Side-chain replacements in a minibinder against a hemerythrin-like protein

The target is a hemerythrin-like domain-containing protein from Actinomycetes: MCEYCGCQAVTAIDELTREHDTVVNMIGEVRAAHAAGDVAGMAAVARRIAAVLGPHTAVEEHGLFPLLAGDFPEQIAALEDEHRRIEAVLDAASGGTPADPAWPRRLLDALEVLREHILKEQDGVFPAALTTLSGDDWDAVDEVRRRQTASAAG

The starting binder has 90 residues: SRRLKEFFRLIGKNWKRMAKVAKERGEDAMLEDARKVLSESEFKQFVKGLEYVESLSGVSKYEVAKAILQILAKTGDPWLAIGAVVRILQ

Computed backbone of the complex, before any changes:
């Protein structure tokens, strides 16, 4: 009953949170590969992280964040800047294993930023959204997710 | 709730000054320390927000302010301070 009435907010946040959990697990995989000296393994996991984060950040930047940006313009801009910074380091691995010897350290540093970013979203952004956004707002977020799912399939 | 949005917006706009004074005061940071770094208008709006949270939660405005300042001192992060307010409201 409640699951279907007001629960699009809960569904949207639950989907974003599950993606966060998947990414956090993969951050651990990158750290394990680094400890093993396996830079190619780091790059392979970085590509898997990017594959989850791409659709994830699209839902945030086209759905959730625009609904918050009027009230939190500087804070939302900062979150989007973090997305760009993390994506740039991940994108270095898109063609294989980066040759730059500084890249493994840059990846670990970007993943620390990502862990802190996820915390801010789960402990601050999502609670603020759940307490301030309307049912129509959550319908709009769901529409972005639906378009993301349709795009990936097509 | 429009009043919560305005309160969270104020935290987001003023967090750096509040975090700085809260770090200087440590565990002793309190509502009057925010007065030192906010304009008269900003401080009045901050107190109105604290009083609104108090009316909903029963937690005094002084304790709400302390919670905000302690999170800002520890983390430097306005999102986490907003999250602390939401937890008080639960």
């Amino acid at each position: 009953m409640c699951e279907y009435c007001g629960c699009q907010a809960v569904t949207a946040i639950d989907e974003l949170t599950r993606e966060h959990d998947t990414v956090v697990n993969m951050i651990g995989e990158v750290r394990a590969a680094h400890a093993a000296g396996d830079v190619a393994g780091m790059a392979a996991v970085a590509r898997r992280i990017a594959a989850v984060l791409g659709p994830h950040t699209a839902v945030e930047e086209h759905g959730l964040f625009p609904l918050l940006a009027g009230d939190f313009p500087e804070q939302i801009a900062a979150l989007e800047d973090e997305h760009r910074r993390i994506e740039a380091v991940l994108d270095a691995a898109s063609g294989g294993t980066p040759a730059d010897p500084a890249w493994p350290r840059r990846l670990l540093d970007a993943l620390e930023v990502l862990r802190e970013h996820i915390l801010k979203e789960q402990d601050g952004v999502f609670p603020a959204a759940l307490t301030t956004l309307s049912g129509d707002d959550w319908d709009a977020v769901d529409e972005v997710r639906r378009r993301q799912t349709a795009s990936a399939a097509g | 709730s429009r009043r919560l949005k305005e309160f969270f917006r104020l935290i987001g706009k003023n967090w750096k000054r509040m975090a700085k004074v809260a770090k200087e005061r440590g565990e002793d940071a309190m509502l009057e320390d925010a007065r030192k770094v906010l304009s008269e208008s900003e401080f009045k709006q901050f107190v109105k927000g604290l009083e609104y949270v108090e009316s909903l939660s029963g937690v005094s405005k002084y304790e709400v302010a302390k919670a905000i300042l302690q999170i800002l001192a520890k983390t430097g992060d306005p999102w986490l301070a907003i999250g602390a307010v939401v937890r008080i409201l639960q």

The site is mostly helical and draws on two stretches of the target, Asp71 to Leu79 and Leu119 to Thr132. The binder meets them mainly with its first and fifth helices. All structures and binding effects described here come from computational prediction, with no laboratory measurement behind them. Each design is made from the template, meaning the best design so far, and is compared with it.

The first design carries Trp79→His in the binder's fifth helix, where the tryptophan lies against target Phe72, Gln75, Ile76, Leu79, Lys120, Gly124 and Val125. After this replacement, the binder is predicted to bind far more loosely. No reliable pose emerges, probably because the smaller, more polar histidine is a poor match for this largely hydrophobic pocket.

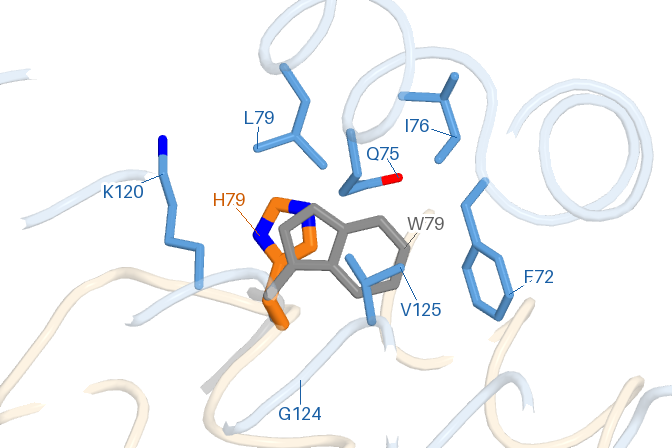
Trp79→His, with the old side chain in gray, the new one in orange and target residues, including Phe72, Ile76 and Val125, in blue. The close-ups each come from a single predicted structure, whose polar contacts are dashed; the text goes by what most predictions agree on, which may be fewer bonds.

Phe8→Ser changes a first-helix residue that rests on target Phe72 and Thr132. In this binder, the replacement sharply reduces predicted binding. The serine hydrogen-bonds to target Thr131, while binder Gly12 loses its backbone hydrogen bond to target Gln75. A small polar group apparently cannot make up for the ring's packing.

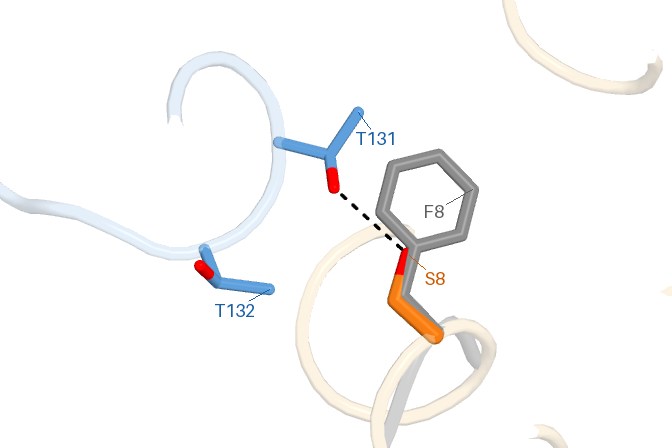
Phe8→Ser near target Thr131 and Thr132, with the old binder laid onto the new pose.

Ile82→Ala shortens a fifth-helix side chain that also touches target Phe72. Per the model, this probably lowers affinity. The alanine only grazes target Ala128, which suggests that the bulk of isoleucine is needed to reach and cover Phe72.

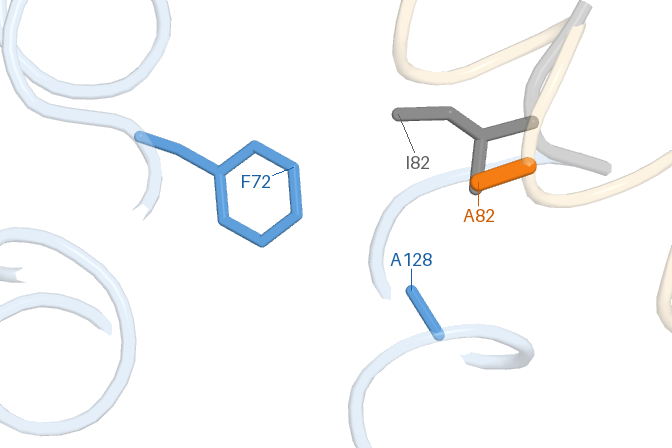
Ile82→Ala with target Phe72 and Ala128.

Phe8→Tyr adds a hydroxyl to the binder ring that meets target Phe72 and Thr132. Predicted affinity declines from that of the template. The tyrosine keeps Thr132 but loses Phe72, and a new salt bridge between binder Lys16 and target Glu74 does not compensate. As with serine, the loss of nonpolar contact with Phe72 may be the cost.

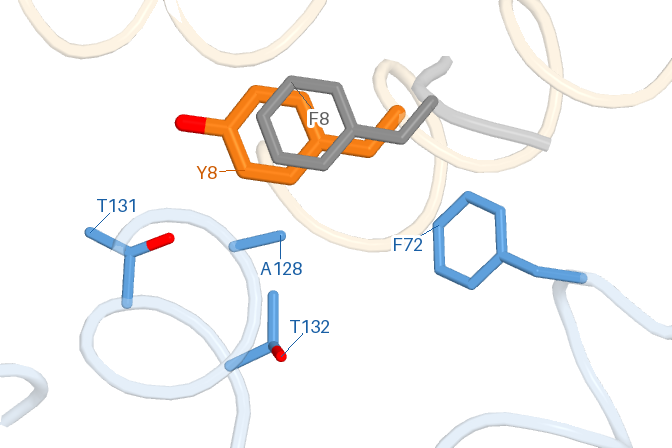
Phe8→Tyr among target Phe72, Ala128, Thr131 and Thr132.

The next design combines Trp15→Tyr, Trp79→Lys and Gly83→Val. In the template, Trp15 brushes target Gln75, Trp79 fills the pocket, and Gly83 just reaches target Asp123 and Gly124. The combination appears highly detrimental to modelled binding, and the binder cannot be placed with confidence. Burying a lysine charge or crowding the target with valine could each be responsible, but their effects are not separated.

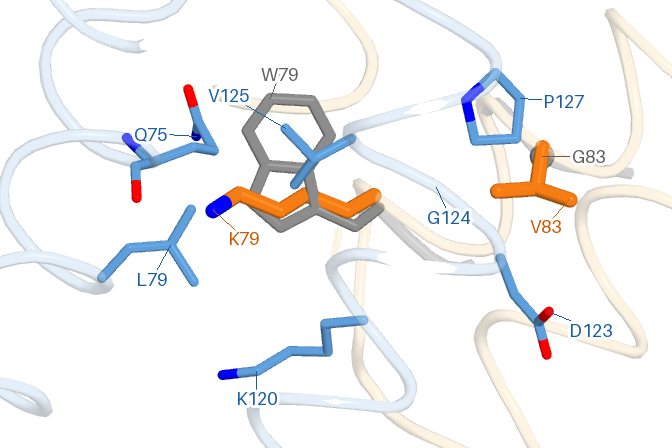
Trp79→Lys and Gly83→Val, laid onto the earlier design's pose, near target Gln75, Asp123, Gly124 and Val125.

Trp79→Phe changes the binder residue lying between target Phe72 and Ile76 on one side and Gly124 and Val125 on the other. After this replacement, the binder is expected to bind much more tightly, and the design becomes the template. The phenylalanine keeps those neighbors, gives up target Leu79 and Lys120, and reaches target Leu68 and Ala128. Elsewhere, binder Pro78 meets target Phe72, binder Lys16 pairs with target Glu74, and binder Arg87 hydrogen-bonds to the backbone of target Asp123. A compact, wholly nonpolar ring seems to seat better than tryptophan, and the histidine result argues that smaller size alone is not enough.

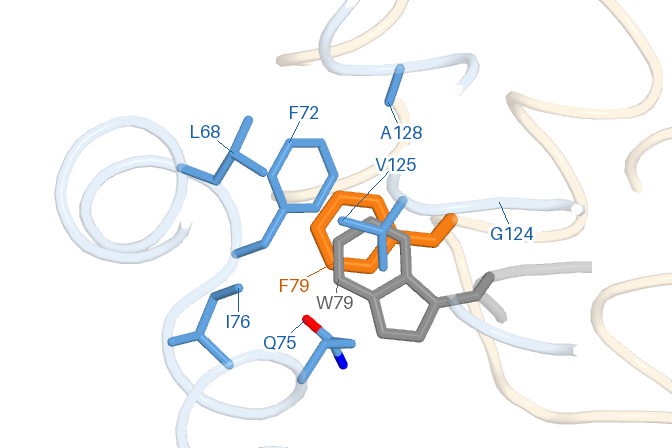
Trp79→Phe among target Leu68, Phe72, Ile76, Val125 and Ala128.

Trp15→Glu replaces a first-helix ring that now leans on target Gln75. In this binder, the replacement reduces predicted binding. The glutamate sits close to target Glu74, and binder Pro78 loses contact with target Phe72, so charge repulsion and lost packing may both contribute.

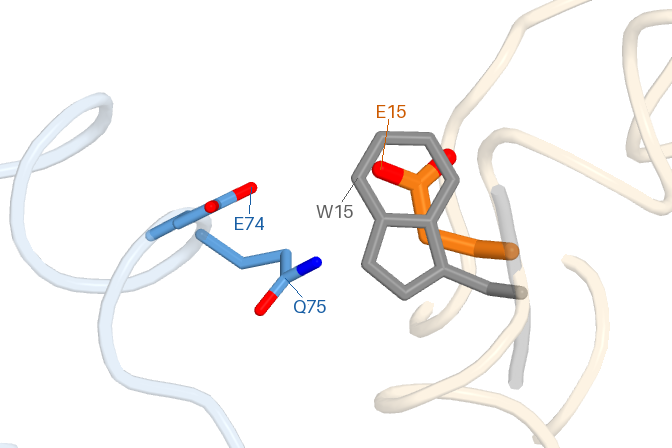
Trp15→Glu beside target Glu74 and Gln75.

Another design joins Trp15→Glu with Lys23→Arg and Pro78→Ala. In the template, Trp15 touches target Gln75, Lys23 has no lasting target contact, and Pro78 lies against target Phe72 and Gln75. Per the model, the set probably boosts affinity, and all three replacements enter the template. Glu15 now hydrogen-bonds to Gln75, Ala78 only skims that residue, and Arg23 still has no steady partner. Binder Ser1 and Leu4 gain contact with target Thr131, the former through a backbone hydrogen bond, and binder Phe8 settles against Phe72. Since Glu15 alone is unfavorable, one or both companions must matter. Removing the proline may let the helices settle differently, though no design isolates it.

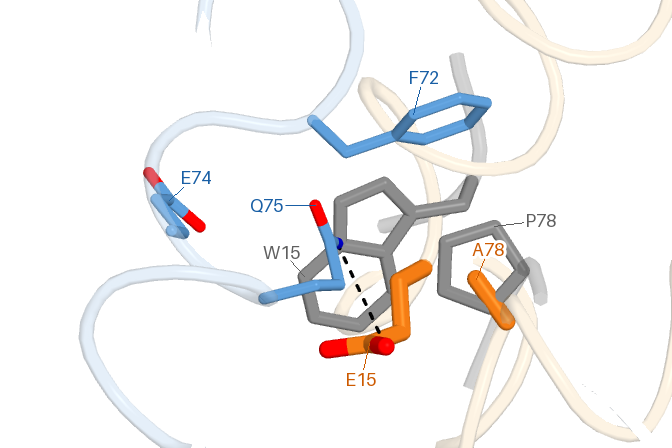
Trp15→Glu and Pro78→Ala with target Phe72, Glu74 and Gln75.

Glu15→Lys reverses the charge of the binder residue hydrogen-bonded to target Gln75. Computed affinity falls far below the template's. Lysine still touches Gln75, but the hydrogen bond is gone, as is the one between binder Ser1 and target Thr131. In this template, those bonds seem to count for more than a positive charge near target Glu74.

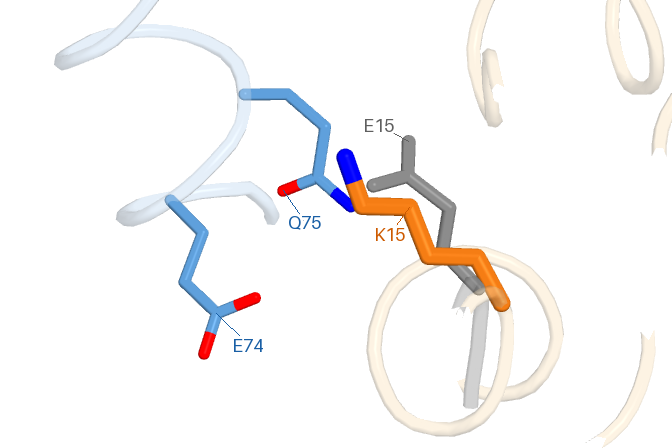
Glu15→Lys beside target Glu74 and Gln75.

Asp77→Asn neutralizes a binder loop residue that lies against target Lys120. The replacement appears inconsequential for predicted binding and is not carried forward. Asparagine makes the same contact, so the charge probably adds little.

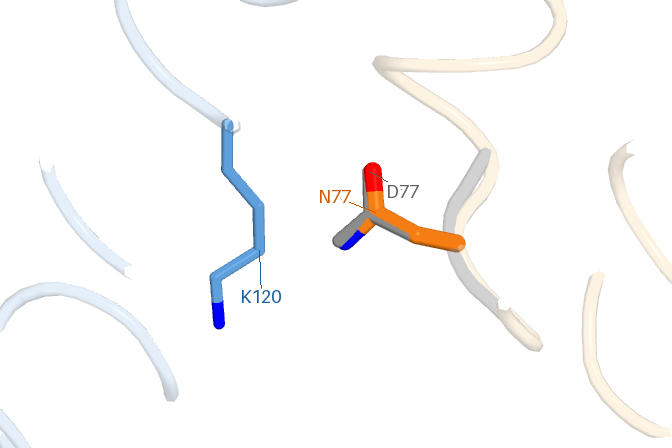
Asp77→Asn next to target Lys120.

Glu15→His puts a ring in place of the binder carboxylate that bonds to target Gln75. After this replacement, the binder is predicted to bind more loosely. Histidine hardly reaches Gln75, and binder Ser1 again loses its bond to target Thr131. As with lysine, this suggests that the glutamate helps hold the first helix in position.

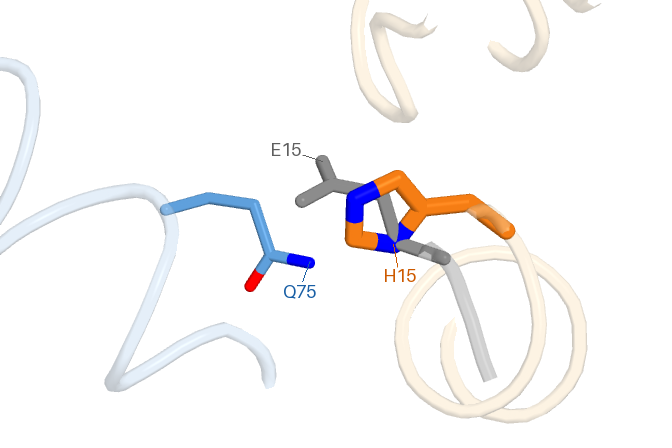
Glu15→His next to target Gln75.

Glu32→Ala falls in the binder's second helix, at a residue with no persistent target contact. In this binder, it leaves computed binding about the same, and the template keeps Glu32. The alanine makes no steady contact either, as one would expect outside the interface.

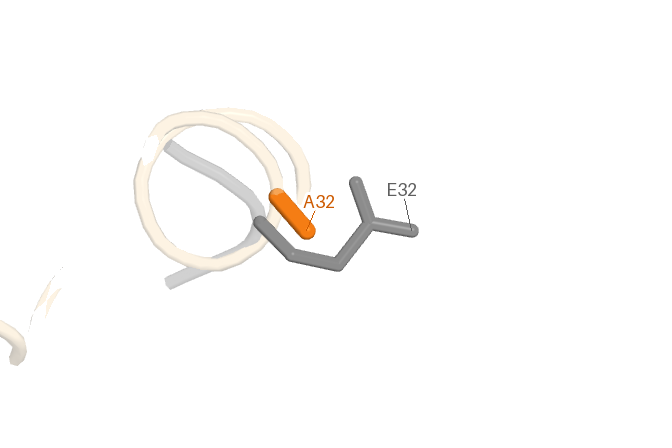
Glu32→Ala, with no target residue close enough to be drawn.

Gly83→Leu adds a side chain where the binder's fifth helix lightly touches target Asp123, Gly124 and Pro127. Per the model, this probably lowers affinity by a wide margin. There is no dependable pose to inspect, but glycine plausibly allows a close approach of the helices that leucine blocks.

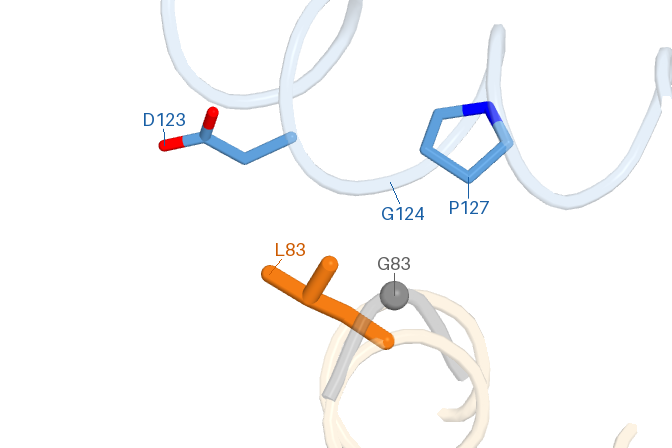
Gly83→Leu with target Asp123, Gly124 and Pro127.

Gly12→Leu, Ala78→Gln and Phe79→Trp come together in one design. In the template, the Gly12 backbone hydrogen-bonds to target Gln75, Ala78 grazes the same residue, and Phe79 occupies the pocket. Predicted affinity declines steeply from the template's. Leu12 and Gln78 both lie against Gln75, which loses its hydrogen bond to binder Glu15, and Trp79 does not reach target Ala128. The earlier comparison of the two rings makes tryptophan a suspect, although crowding around Gln75 may contribute.

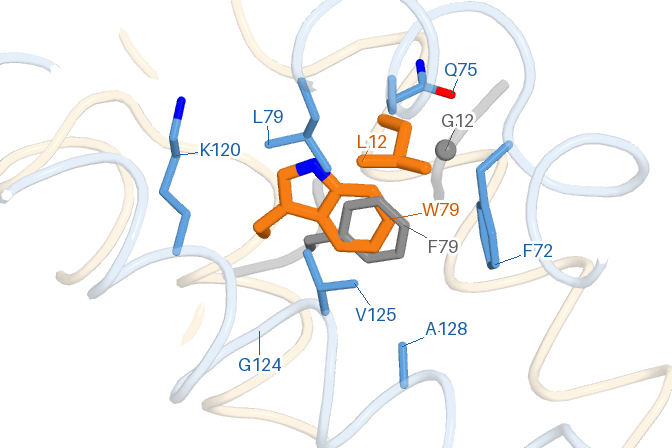
Phe79→Trp and Gly12→Leu among target Phe72, Gln75, Val125 and Ala128.

The next design carries Phe8→Leu, Arg9→Glu and Arg87→Met. In the template, Phe8 covers target Phe72, Thr131 and Thr132, Arg9 forms a salt bridge with target Asp71, and Arg87 bonds to the backbone of target Asp123. Together the replacements appear strongly detrimental to predicted binding. Leu8 retains only Thr131, Glu9 brings a like charge up to Asp71, and Met87 has no steady partner. Any of these changes could be costly, and their shares are unknown.

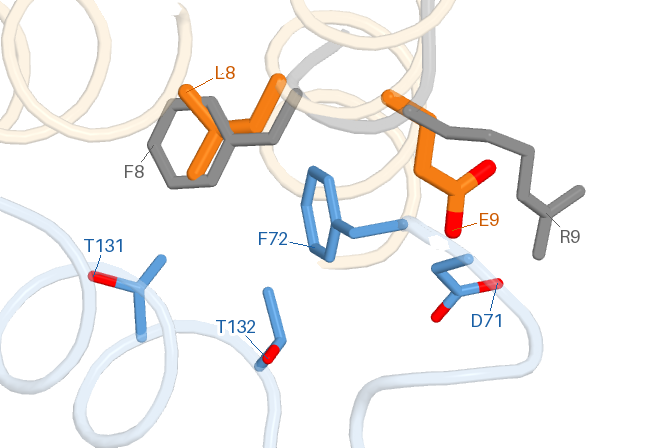
Phe8→Leu and Arg9→Glu with target Asp71, Phe72, Thr131 and Thr132.

Leu4→Phe, Gly83→Asp and Val86→Leu are also tried as a set. In the template, Leu4 touches target Thr131, Gly83 skims target Asp123, Gly124 and Pro127, and Val86 rests on that proline. After these replacements, the binder is expected to bind much more loosely. Phe4 and Leu86 keep their partners, but Asp83 presses against Asp123, binder Phe8 loses target Phe72, and binder Glu15 lies near the like charge of target Glu74. Added bulk may shift the binder. An acid at position 83 is a plausible cause, given the leucine result there, but it is not tested alone.

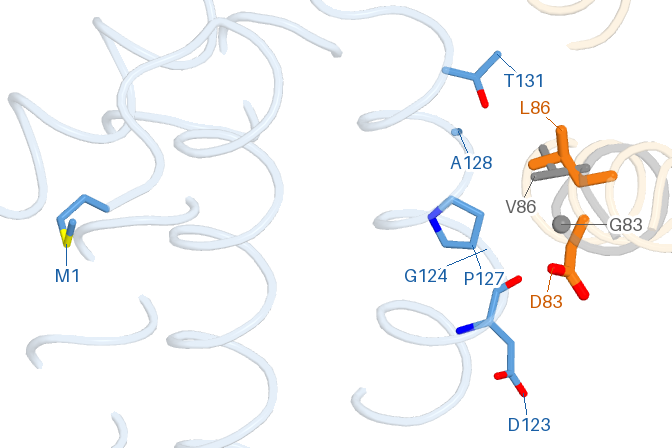
Val86→Leu and Gly83→Asp near target Asp123, Gly124, Pro127 and Thr131.

The best design overall carries Trp15→Glu, Lys23→Arg, Pro78→Ala and Trp79→Phe. It has a confidently modelled interface and is predicted to bind far better than the starting binder.

Its sequence is: SRRLKEFFRLIGKNEKRMAKVARERGEDAMLEDARKVLSESEFKQFVKGLEYVESLSGVSKYEVAKAILQILAKTGDAFLAIGAVVRILQ

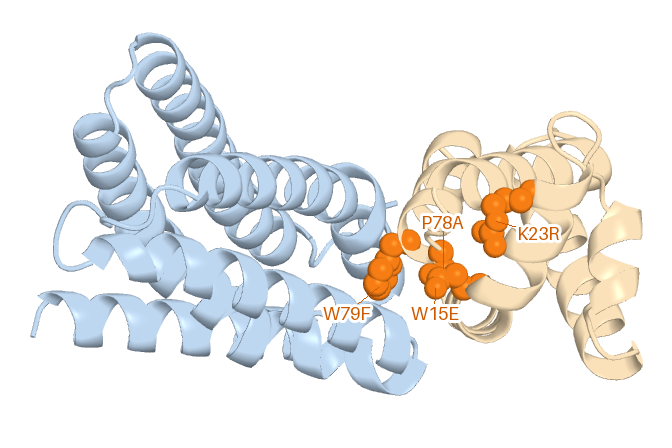
The final complex, with the target in pale blue, the binder in pale orange and the side chains that differ from the start as orange spheres.

Against this target, the predictions favor a binder with a nonpolar core around target Phe72. At binder position 79 they prefer phenylalanine, spanning the two target stretches, to either the larger tryptophan or the more polar histidine. Binder Phe8 and Ile82 complete the packing, and Gly83 seems to leave room for the helices to meet.

Around that core, the favored design pairs binder Arg9 with target Asp71, binder Arg87 with the backbone of target Asp123, and binder Gly12 and Glu15 with target Gln75, while binder Ser1 and Leu4 meet target Thr131. The glutamate is favored only in the company of Ala78 and Arg23, whereas the acids at binder positions 32 and 77 appear dispensable. The predictions argue against polar side chains at binder positions 8 and 79, shortening at 82 and added bulk at 83, and, less certainly, against an acid facing target Asp71.